# An antibody against a bacterial divalent cation tolerance protein

The target is a divalent cation tolerance protein from bacteria. Its binding site consists of two helical stretches and adjoining loops, where glutamates lie among small nonpolar side chains.

Target sequence: MNIIVYTTCPNEEVARTISHKVVTERLAACVHRHQAGTSVYEWEGRVEEDSEILLMIKTKEKLYEPLEAAILEAHPYDVPEIIAVSIDNGLAAYLRWIDHLD

The binder is an antibody Fv, numbered sequentially along each chain.

Starting sequences: VH: QVQLVQSGAEVKKPGASVKVSCKASGYTFILFGISWVRQAPGQGLEWMGVIKLFGRTNYAQKLQGRVTMTTDTSTSTAYMELRSLRSDDTAVYYCARSYAKAGDVWGQGTTVTVSS VL: DIQMTQSPSSLSASVGDRVTITCRASEDIRYLLSWYQQKPGKAPKLLIYAASFLHTGVPSRFSGSGSGTDFTLTISSLQPEDFATYYCQQSYSSSTFGQGTKLEIK

Folding the sequences together gives this model.
């Protein structure tokens, strides 16, 4: 079973480093790094607005836990966004490529 | 080969400081944290702390205020400095590369002896 | 601090035996548990990370299981080279090691 894991980074340096880290550690097949976007959220009674970079990480479901651990080591936030969604369908050859993660 | 090579043994007096180096090779240094672990003679492993990516540190509570962990990315070297040494700081000090929050590659160890 | 208690503190076993070592955390650490082997005079060697993931190059007779507070390291068929001390380590909040389990060959 294949998943997409999303995490948001405060800047390009963190995003680039996490992307290279998780691919180098063979915890992800690939990472697509989005251009900076705007996150809007409530914090301590105020609505806040920050520029952040979304990482779209493609991997196997069974690697979620070590992938999460690797992101936590690198991510500067105390409680970073790290969420997973299942890939219900996809091009078979592409999904097999993701599955070759050791 | 991923390898961590530590500096040589040290003999120190109580009240002094020691700085142990850990030279990394065979991997992209900035992509991994370095943790430090010590082991007193005949005792188990004791976690001292970690220096994470971007230089952020987390130290064992009992060592807070006495320990400093740093890196030099230009030489791929991590350092651990322990100040105000006591006799119960006598131990073998290890560095380890952090992989998914576990130590996957370890240095050979550095013996630090604190005696009056 | 999260306390890690290993059981047993020591054991003797014969080549070919199935060996089980347990590690209990004083609070929920999810999956953030690793197992190490250490031989006298040597640095520790990683066996298992994230509770159940076998580190590269570690023989398949080693396995890890558990989550939350109770964790187990299993050696399915003990070999002479498995004589060592074994440690668990939590990395959920800072980090702590268990006190170690010394495994002796009968």
């Amino acid at each position: 079973m294949n998943i997409i894991v999303y995490t948001t980074c405060p800047n390009e340096e963190v995003a680039r480093t996490i992307s290279h880290k998780v691919v180098t550690e063979r915890l992800a097949a690939c990472v697509h790094r989005h251009q900076a976007g705007t996150s809007v959220y409530e914090w301590e009674g105020r609505v806040e607005e920050d520029s952040e970079i979304l990482l779209m990480i493609k991997t196997k479901e069974k690697l979620y836990e070590p992938l999460e651990a690797a992101i936590l080591e690198a991510h500067p936030y105390d409680v970073p966004e790290i969420i997973a969604v299942s890939i219900d369908n996809g091009l078979a050859a592409y999904l097999r490529w993701i599955d070759h993660l050791d | 080969q991923v390898q961590l090579v530590q500096s040589g043994a040290e003999v120190k007096k109580p009240g002094a400081s020691v700085k142990v180096s850990c030279k990394a090779s065979g991997y992209t240094f900035i992509l991994f944290g370095i943790s430090w672990v010590r082991q007193a003679p005949g005792q188990g492993l004791e976690w001292m702390g970690v220096i994470k990516l971007f230089g952020r540190t987390n130290y064992a509570q009992k060592l807070q205020g006495r320990v400093t962990m740093t890196t030099d990315t230009s030489t791929s070297t991590a350092y651990m400095e322990l100040r105000s040494l006591r006799s119960d700081d006598t131990a073998v000090y290890y560095c380890a590369r952090s992989y998914a929050k576990a130590g996957d590659v370890w240095g050979q160890g550095t013996t630090v002896t604190v005696s009056s | 601090d999260i306390q890690m208690t290993q059981s047993p503190s020591s054991l003797s076993a014969s080549v070919g035996d199935r060996v089980t070592i347990t590690c209990r955390a004083s609070e929920d650490i999810r999956y953030l548990l690793s197992w190490y082997q250490q031989k006298p005079g040597k640095a520790p060697k990683l066996l298992i990370y994230a509770a159940s993931f076998l580190h590269t190059g570690v023989p398949s007779r080693f396995s890890g299981s558990g989550s939350g507070t109770d964790f187990t390291l299993t050696i399915s068929s003990l070999q002479p080279e498995d004589f060592a001390t074994y440690y668990c380590q939590q990395s959920y909040s800072s980090s702590t090691f268990g006190q170690g389990t010394k495994l002796e060959i009968k």

All structures and outcomes here are computed, and none has been checked by experiment.

## The heavy chain across the helices

The first variant changes heavy leucine 31 to aspartate, heavy leucine 53 and phenylalanine 54 to glutamate, and light tyrosine 49 to histidine. Predicted affinity falls sharply. Originally, heavy Leu31 in CDR-H1 rests against target His20, Lys21 and Thr24. In CDR-H2, Leu53 meets target Ala74, and Phe54 covers target Glu13, Val14 and Thr17. The variant cannot be placed reliably, perhaps because carboxylates replace nonpolar contacts on an already acidic surface.

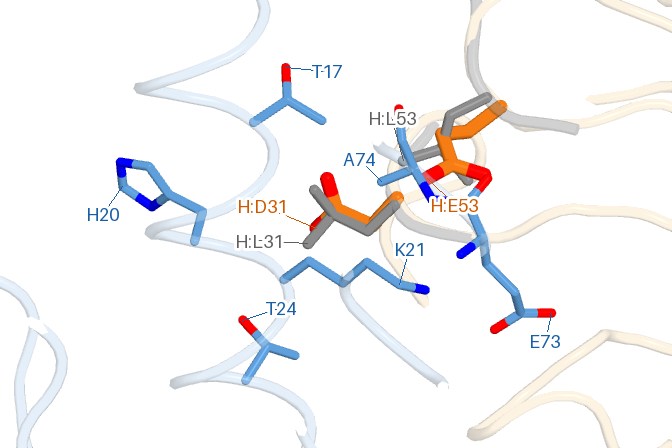
Heavy leucine 31 to aspartate and leucine 53 to glutamate are overlaid on the earlier pose, with old side chains gray, new ones orange and target residues, including Lys21 and Ala74, blue. Here and below, any dashes link polar atoms that lie close in one sampled model; some don't hold up in repeat predictions, and the text doesn't count them.

Heavy serine 98 to tyrosine, in CDR-H3, is disfavored by the calculation. Serine's hydrogen bond to target Glu73 gives way to packing, and the large ring may fit poorly there.

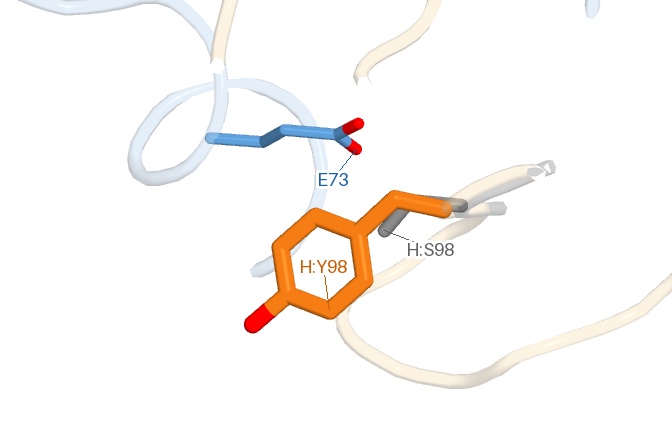
Heavy serine 98 to tyrosine is shown beside target Glu73.

With heavy phenylalanine 32 to tyrosine, predicted affinity rises, and this variant becomes the incumbent, the design on which further replacements are made. Either CDR-H1 ring lies against target Glu25, while light Tyr31 gains a hydrogen bond to the backbone of target Ala69. The added hydroxyl may suit the polar surroundings or subtly shift the docking.

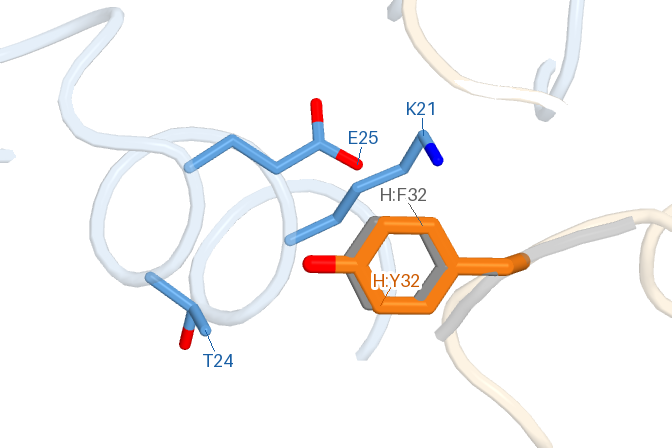
Heavy phenylalanine 32 to tyrosine appears with target Lys21, Thr24 and Glu25.

Heavy lysine 101 to aspartate is predicted to be very harmful. This CDR-H3 lysine lies along target Ala69 and Glu73, and its backbone hydrogen-bonds to that glutamate. No dependable pose emerges with aspartate, which is shorter and plausibly repelled by Glu73.

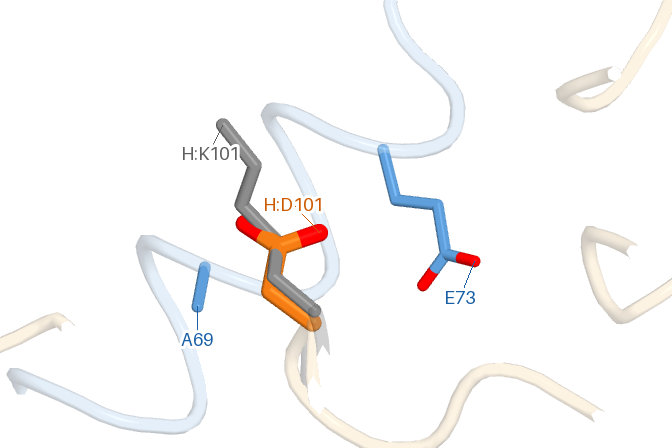
Heavy lysine 101 to aspartate is shown near target Ala69 and Glu73.

The next variant combines heavy tyrosine 32 to glycine, arginine 56 to asparagine and serine 98 to glycine with light arginine 30 to valine. Predicted affinity decreases greatly. The old side chains contact target Glu25, Pro76, Glu73 and Glu68, respectively, the last through a salt bridge. The new arrangement is uncertain, and no single replacement can be blamed.

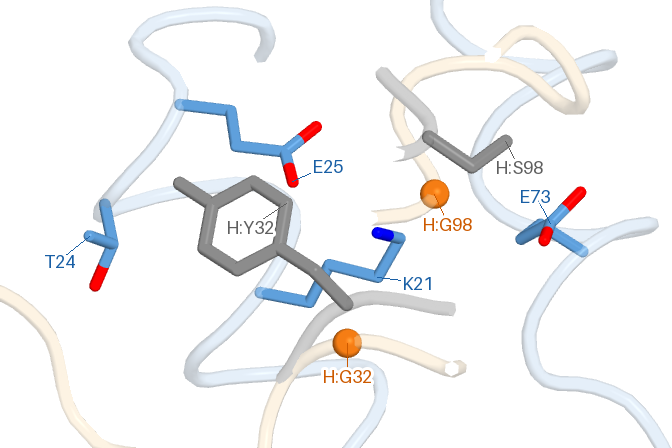
Heavy tyrosine 32 and serine 98, each changed to glycine, appear with target Glu25 and Glu73.

Heavy glycine 33 to serine is favored by the calculation and joins the incumbent. Glycine makes no lasting contact, whereas serine reaches from CDR-H1 to target Glu73. Filling this space apparently outweighs a lost hydrogen bond between that glutamate and the backbone of heavy Ala100.

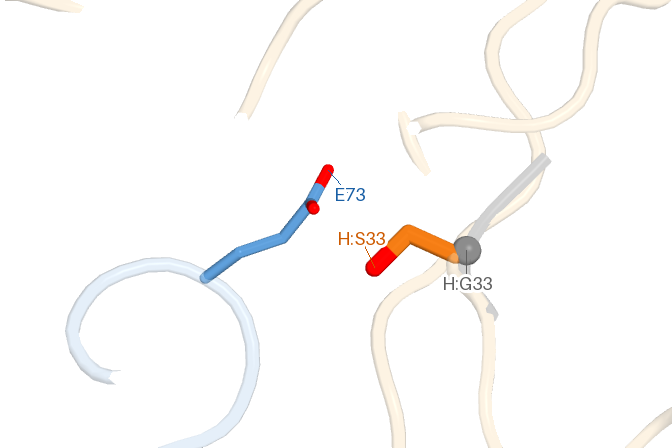
Heavy glycine 33 to serine is shown beside target Glu73.

## Both chains around target Pro66 and Glu68

When light tyrosine 31 changes to tryptophan, predicted affinity decreases. Both CDR-L1 rings lean on target Glu65 and Glu68, but only tyrosine hydrogen-bonds to Glu68 and the backbone of Glu65 and Ala69, suggesting that its hydroxyl matters. Heavy Ser33 also loses its packing against target Glu73.

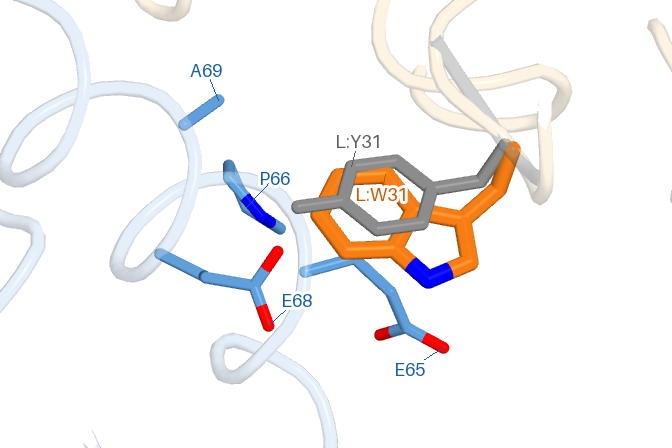
Light tyrosine 31 to tryptophan appears with target Glu65, Glu68 and Ala69.

Heavy alanine 100 to proline is strongly disfavored by the calculation. Contact spreads from target Pro66 to include Ala69 and Ala70, and heavy Ser33 gains a hydrogen bond to target Glu73. These gains do not explain the result, though proline may strain the CDR-H3 backbone.

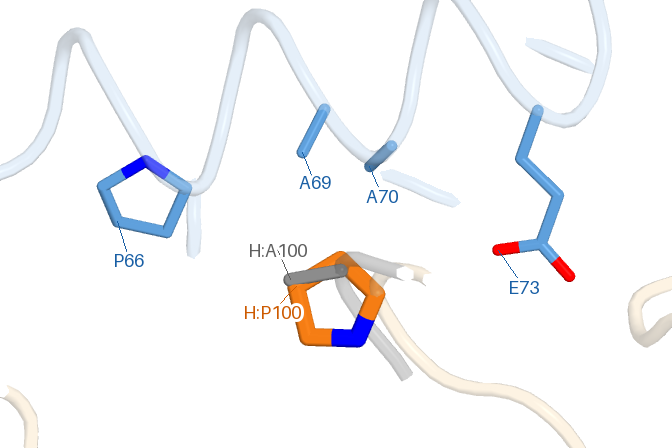
Heavy alanine 100 to proline is shown with target Pro66, Ala69, Ala70 and Glu73.

Heavy leucine 31 to isoleucine and serine 33 to tyrosine come together with light arginine 30 to lysine and leucine 32 to phenylalanine. Predicted affinity falls steeply, and no trustworthy pose results. Tyrosine might crowd target Glu73 where serine fits, although even the conservative replacements could disturb contacts with target Lys21 and Glu68.

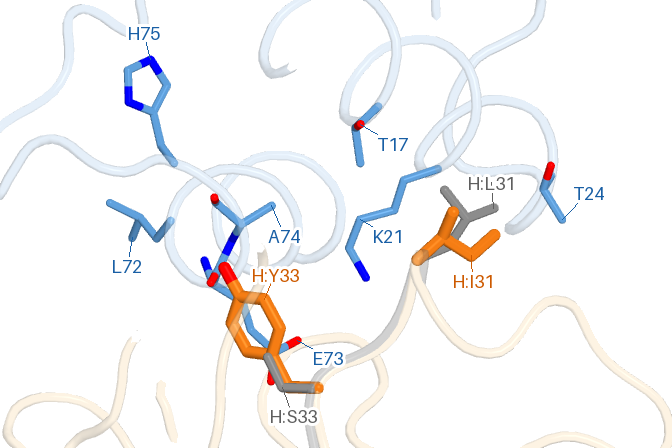
Heavy leucine 31 to isoleucine and serine 33 to tyrosine are overlaid on the earlier pose near target Lys21 and Glu73.

Changing heavy leucine 53 to phenylalanine, heavy serine 98 to asparagine, light tyrosine 31 to glutamine and light tyrosine 49 to phenylalanine is predicted to be very harmful. The old heavy residues meet target Ala74 and Glu73, and light framework Tyr49 meets target Pro66. Losing the hydrogen-bonding ring of light Tyr31 may contribute, but the modelled complex is too uncertain to tell.

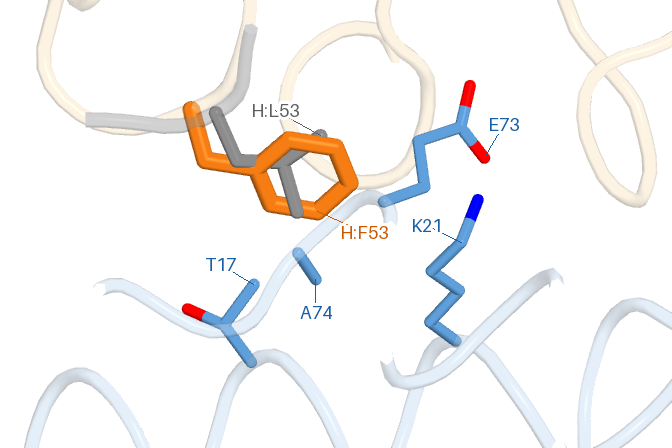
Heavy leucine 53 to phenylalanine appears with target Thr17, Lys21, Glu73 and Ala74.

Light phenylalanine 53 to histidine is predicted to be harmless but no better, so the incumbent stays. This CDR-L2 ring still touches target Pro66 and trades packing against target Lys62 for a hydrogen bond to its backbone, apparently an even exchange.

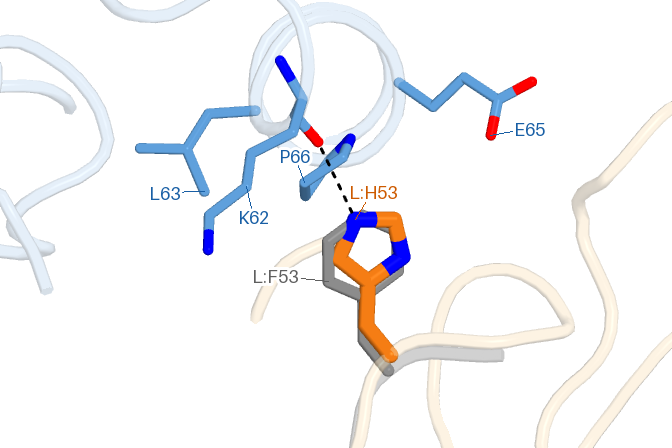
Light phenylalanine 53 to histidine is shown with target Lys62 and Pro66.

## The loops facing target Thr17, Glu25 and Glu73

Another variant joins heavy tyrosine 32 to leucine, serine 33 to lysine and phenylalanine 54 to leucine with light tyrosine 31 to asparagine. The calculation strongly disfavors it and settles on no clear pose. Removing the rings that cover target Glu25, Val14 and Glu65 may cost packing, and lysine may be too long for serine's place.

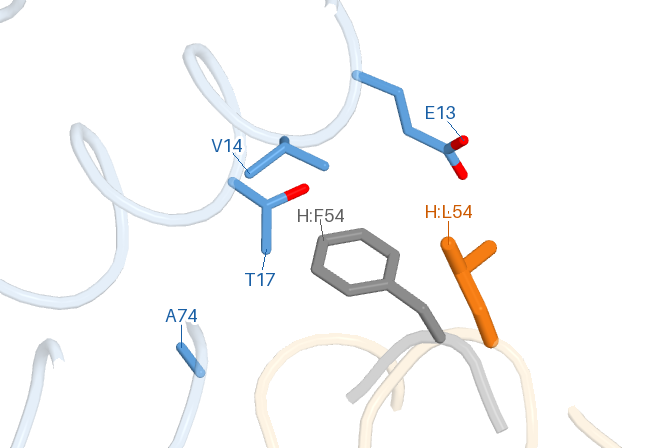
Heavy phenylalanine 54 to leucine is overlaid on the earlier pose near target Glu13, Val14 and Thr17.

Heavy isoleucine 30 to threonine leaves predicted affinity essentially unchanged and is not kept. Either CDR-H1 side chain only grazes target Thr17, which probably explains the indifference.

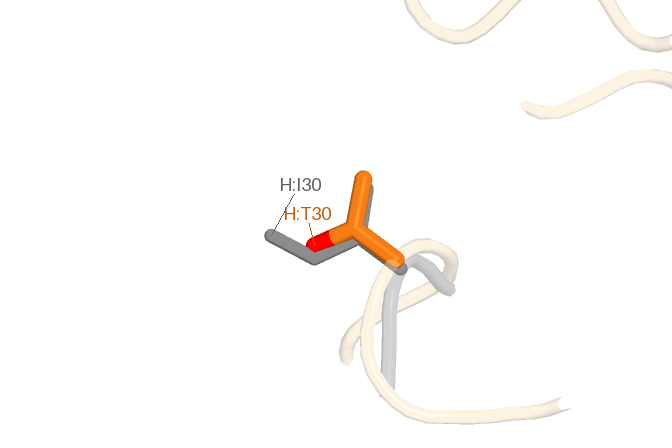
Heavy isoleucine 30 to threonine is shown with no target residue close enough to draw.

With heavy isoleucine 30 to aspartate, heavy serine 98 to leucine, light phenylalanine 53 to histidine and light tyrosine 92 to serine, predicted affinity increases, and all four enter the incumbent. Heavy Leu98 packs against target Glu73 in place of a hydrogen bond, and heavy Tyr99 now reaches target Leu27. Light His53 again bonds to the backbone of target Lys62. Heavy Asp30 only brushes target Thr17, and light position 92 in CDR-L3 has no stable contact before or after. Leucine may fit where the larger tyrosine does not, but its contribution is not isolated.

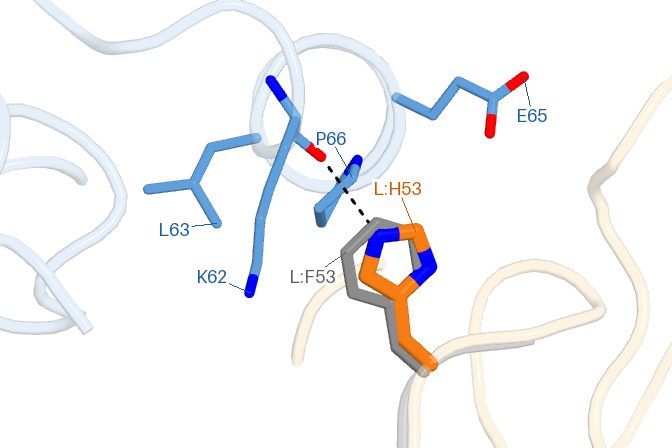
Light phenylalanine 53 to histidine appears with target Lys62, Leu63, Glu65 and Pro66.

In the heavy chain, tyrosine 32 to alanine, serine 33 to proline, phenylalanine 54 to arginine and arginine 56 to serine are together predicted to be harmful. Heavy Arg54 forms a salt bridge with target Glu13, Pro33 keeps contact with target Glu73, and the CDR-H3 backbone gains hydrogen bonds to Glu73. These seem not to repay the packing lost against target Val14, Thr17, Glu25 and Pro76, and between heavy Leu98 and target Glu73.

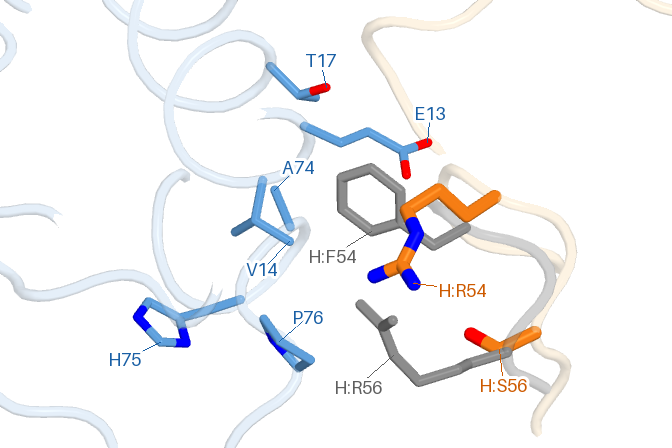
Heavy phenylalanine 54 to arginine and arginine 56 to serine appear with target Glu13, Val14 and Pro76.

Heavy alanine 100 to proline returns on the present incumbent, and predicted affinity falls. Proline again adds contact with target Ala69 and Ala70. New polar contacts include a salt bridge from heavy Lys101 to target Glu73, but heavy Ser33, Leu98 and Tyr99 lose packing, consistent with a distorted loop.

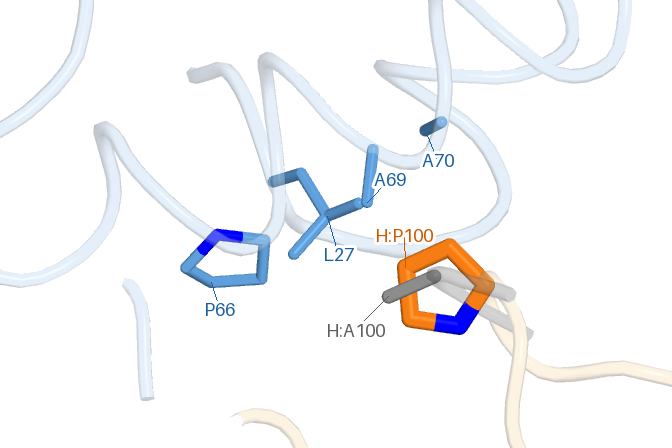
Heavy alanine 100 to proline is shown with target Leu27, Pro66, Ala69 and Ala70.

Changing heavy aspartate 30 to isoleucine, tyrosine 32 to phenylalanine, serine 33 to glycine and tyrosine 99 to arginine makes predicted affinity decrease sharply. Heavy Arg99 hydrogen-bonds to the backbone of target Glu25 but misses Leu27, heavy Gly33 scarcely reaches target Glu73, and light Tyr31 loses its bond to target Ala69. Two previously favored replacements are undone, so arginine cannot be judged alone.

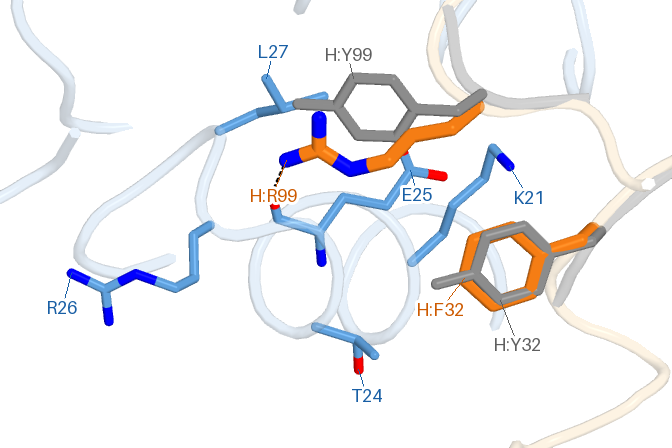
Heavy tyrosine 99 to arginine and tyrosine 32 to phenylalanine appear with target Glu25 and Leu27.

## The whole interface

The best design carries heavy Asp30, Tyr32, Ser33 and Leu98 with light His53 and Ser92. Its interface is confidently modelled, and its predicted affinity is far above that of the start.

Final sequences: VH: QVQLVQSGAEVKKPGASVKVSCKASGYTFDLYSISWVRQAPGQGLEWMGVIKLFGRTNYAQKLQGRVTMTTDTSTSTAYMELRSLRSDDTAVYYCARLYAKAGDVWGQGTTVTVSS VL: DIQMTQSPSSLSASVGDRVTITCRASEDIRYLLSWYQQKPGKAPKLLIYAASHLHTGVPSRFSGSGSGTDFTLTISSLQPEDFATYYCQQSSSSSTFGQGTKLEIK

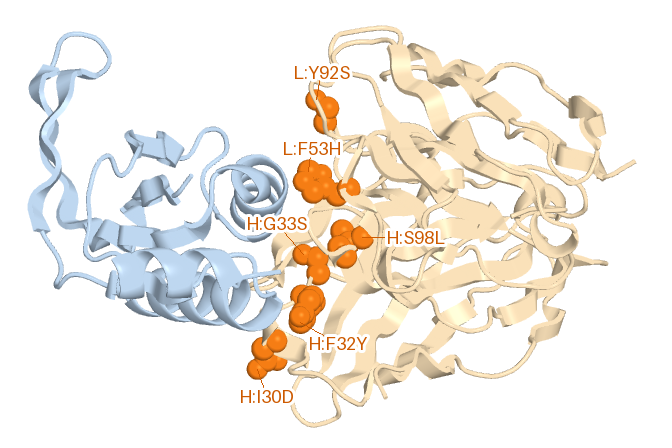
The final complex shows the target in pale blue, the binder in pale orange and the changed side chains as orange spheres.

The predictions favor tyrosine at heavy 32 against target Glu25, serine at heavy 33 and lysine at heavy 101 beside target Glu73, alanine at heavy 100 on target Pro66, and a hydrogen-bonding tyrosine at light 31 by target Glu65 and Glu68.

Combined replacements suggest, less firmly, nonpolar side chains at heavy 31, 53, 54 and 98, tyrosine at heavy 99, and arginine at heavy 56 and light 30. Heavy 30 and light 53 tolerate more polar residues.

The predictions disfavor aspartate at heavy 101, proline at heavy 100, tyrosine at heavy 98 and tryptophan at light 31. They also weigh against adding a cluster of acidic side chains facing this glutamate-rich site, or stripping several of the rings that cover it.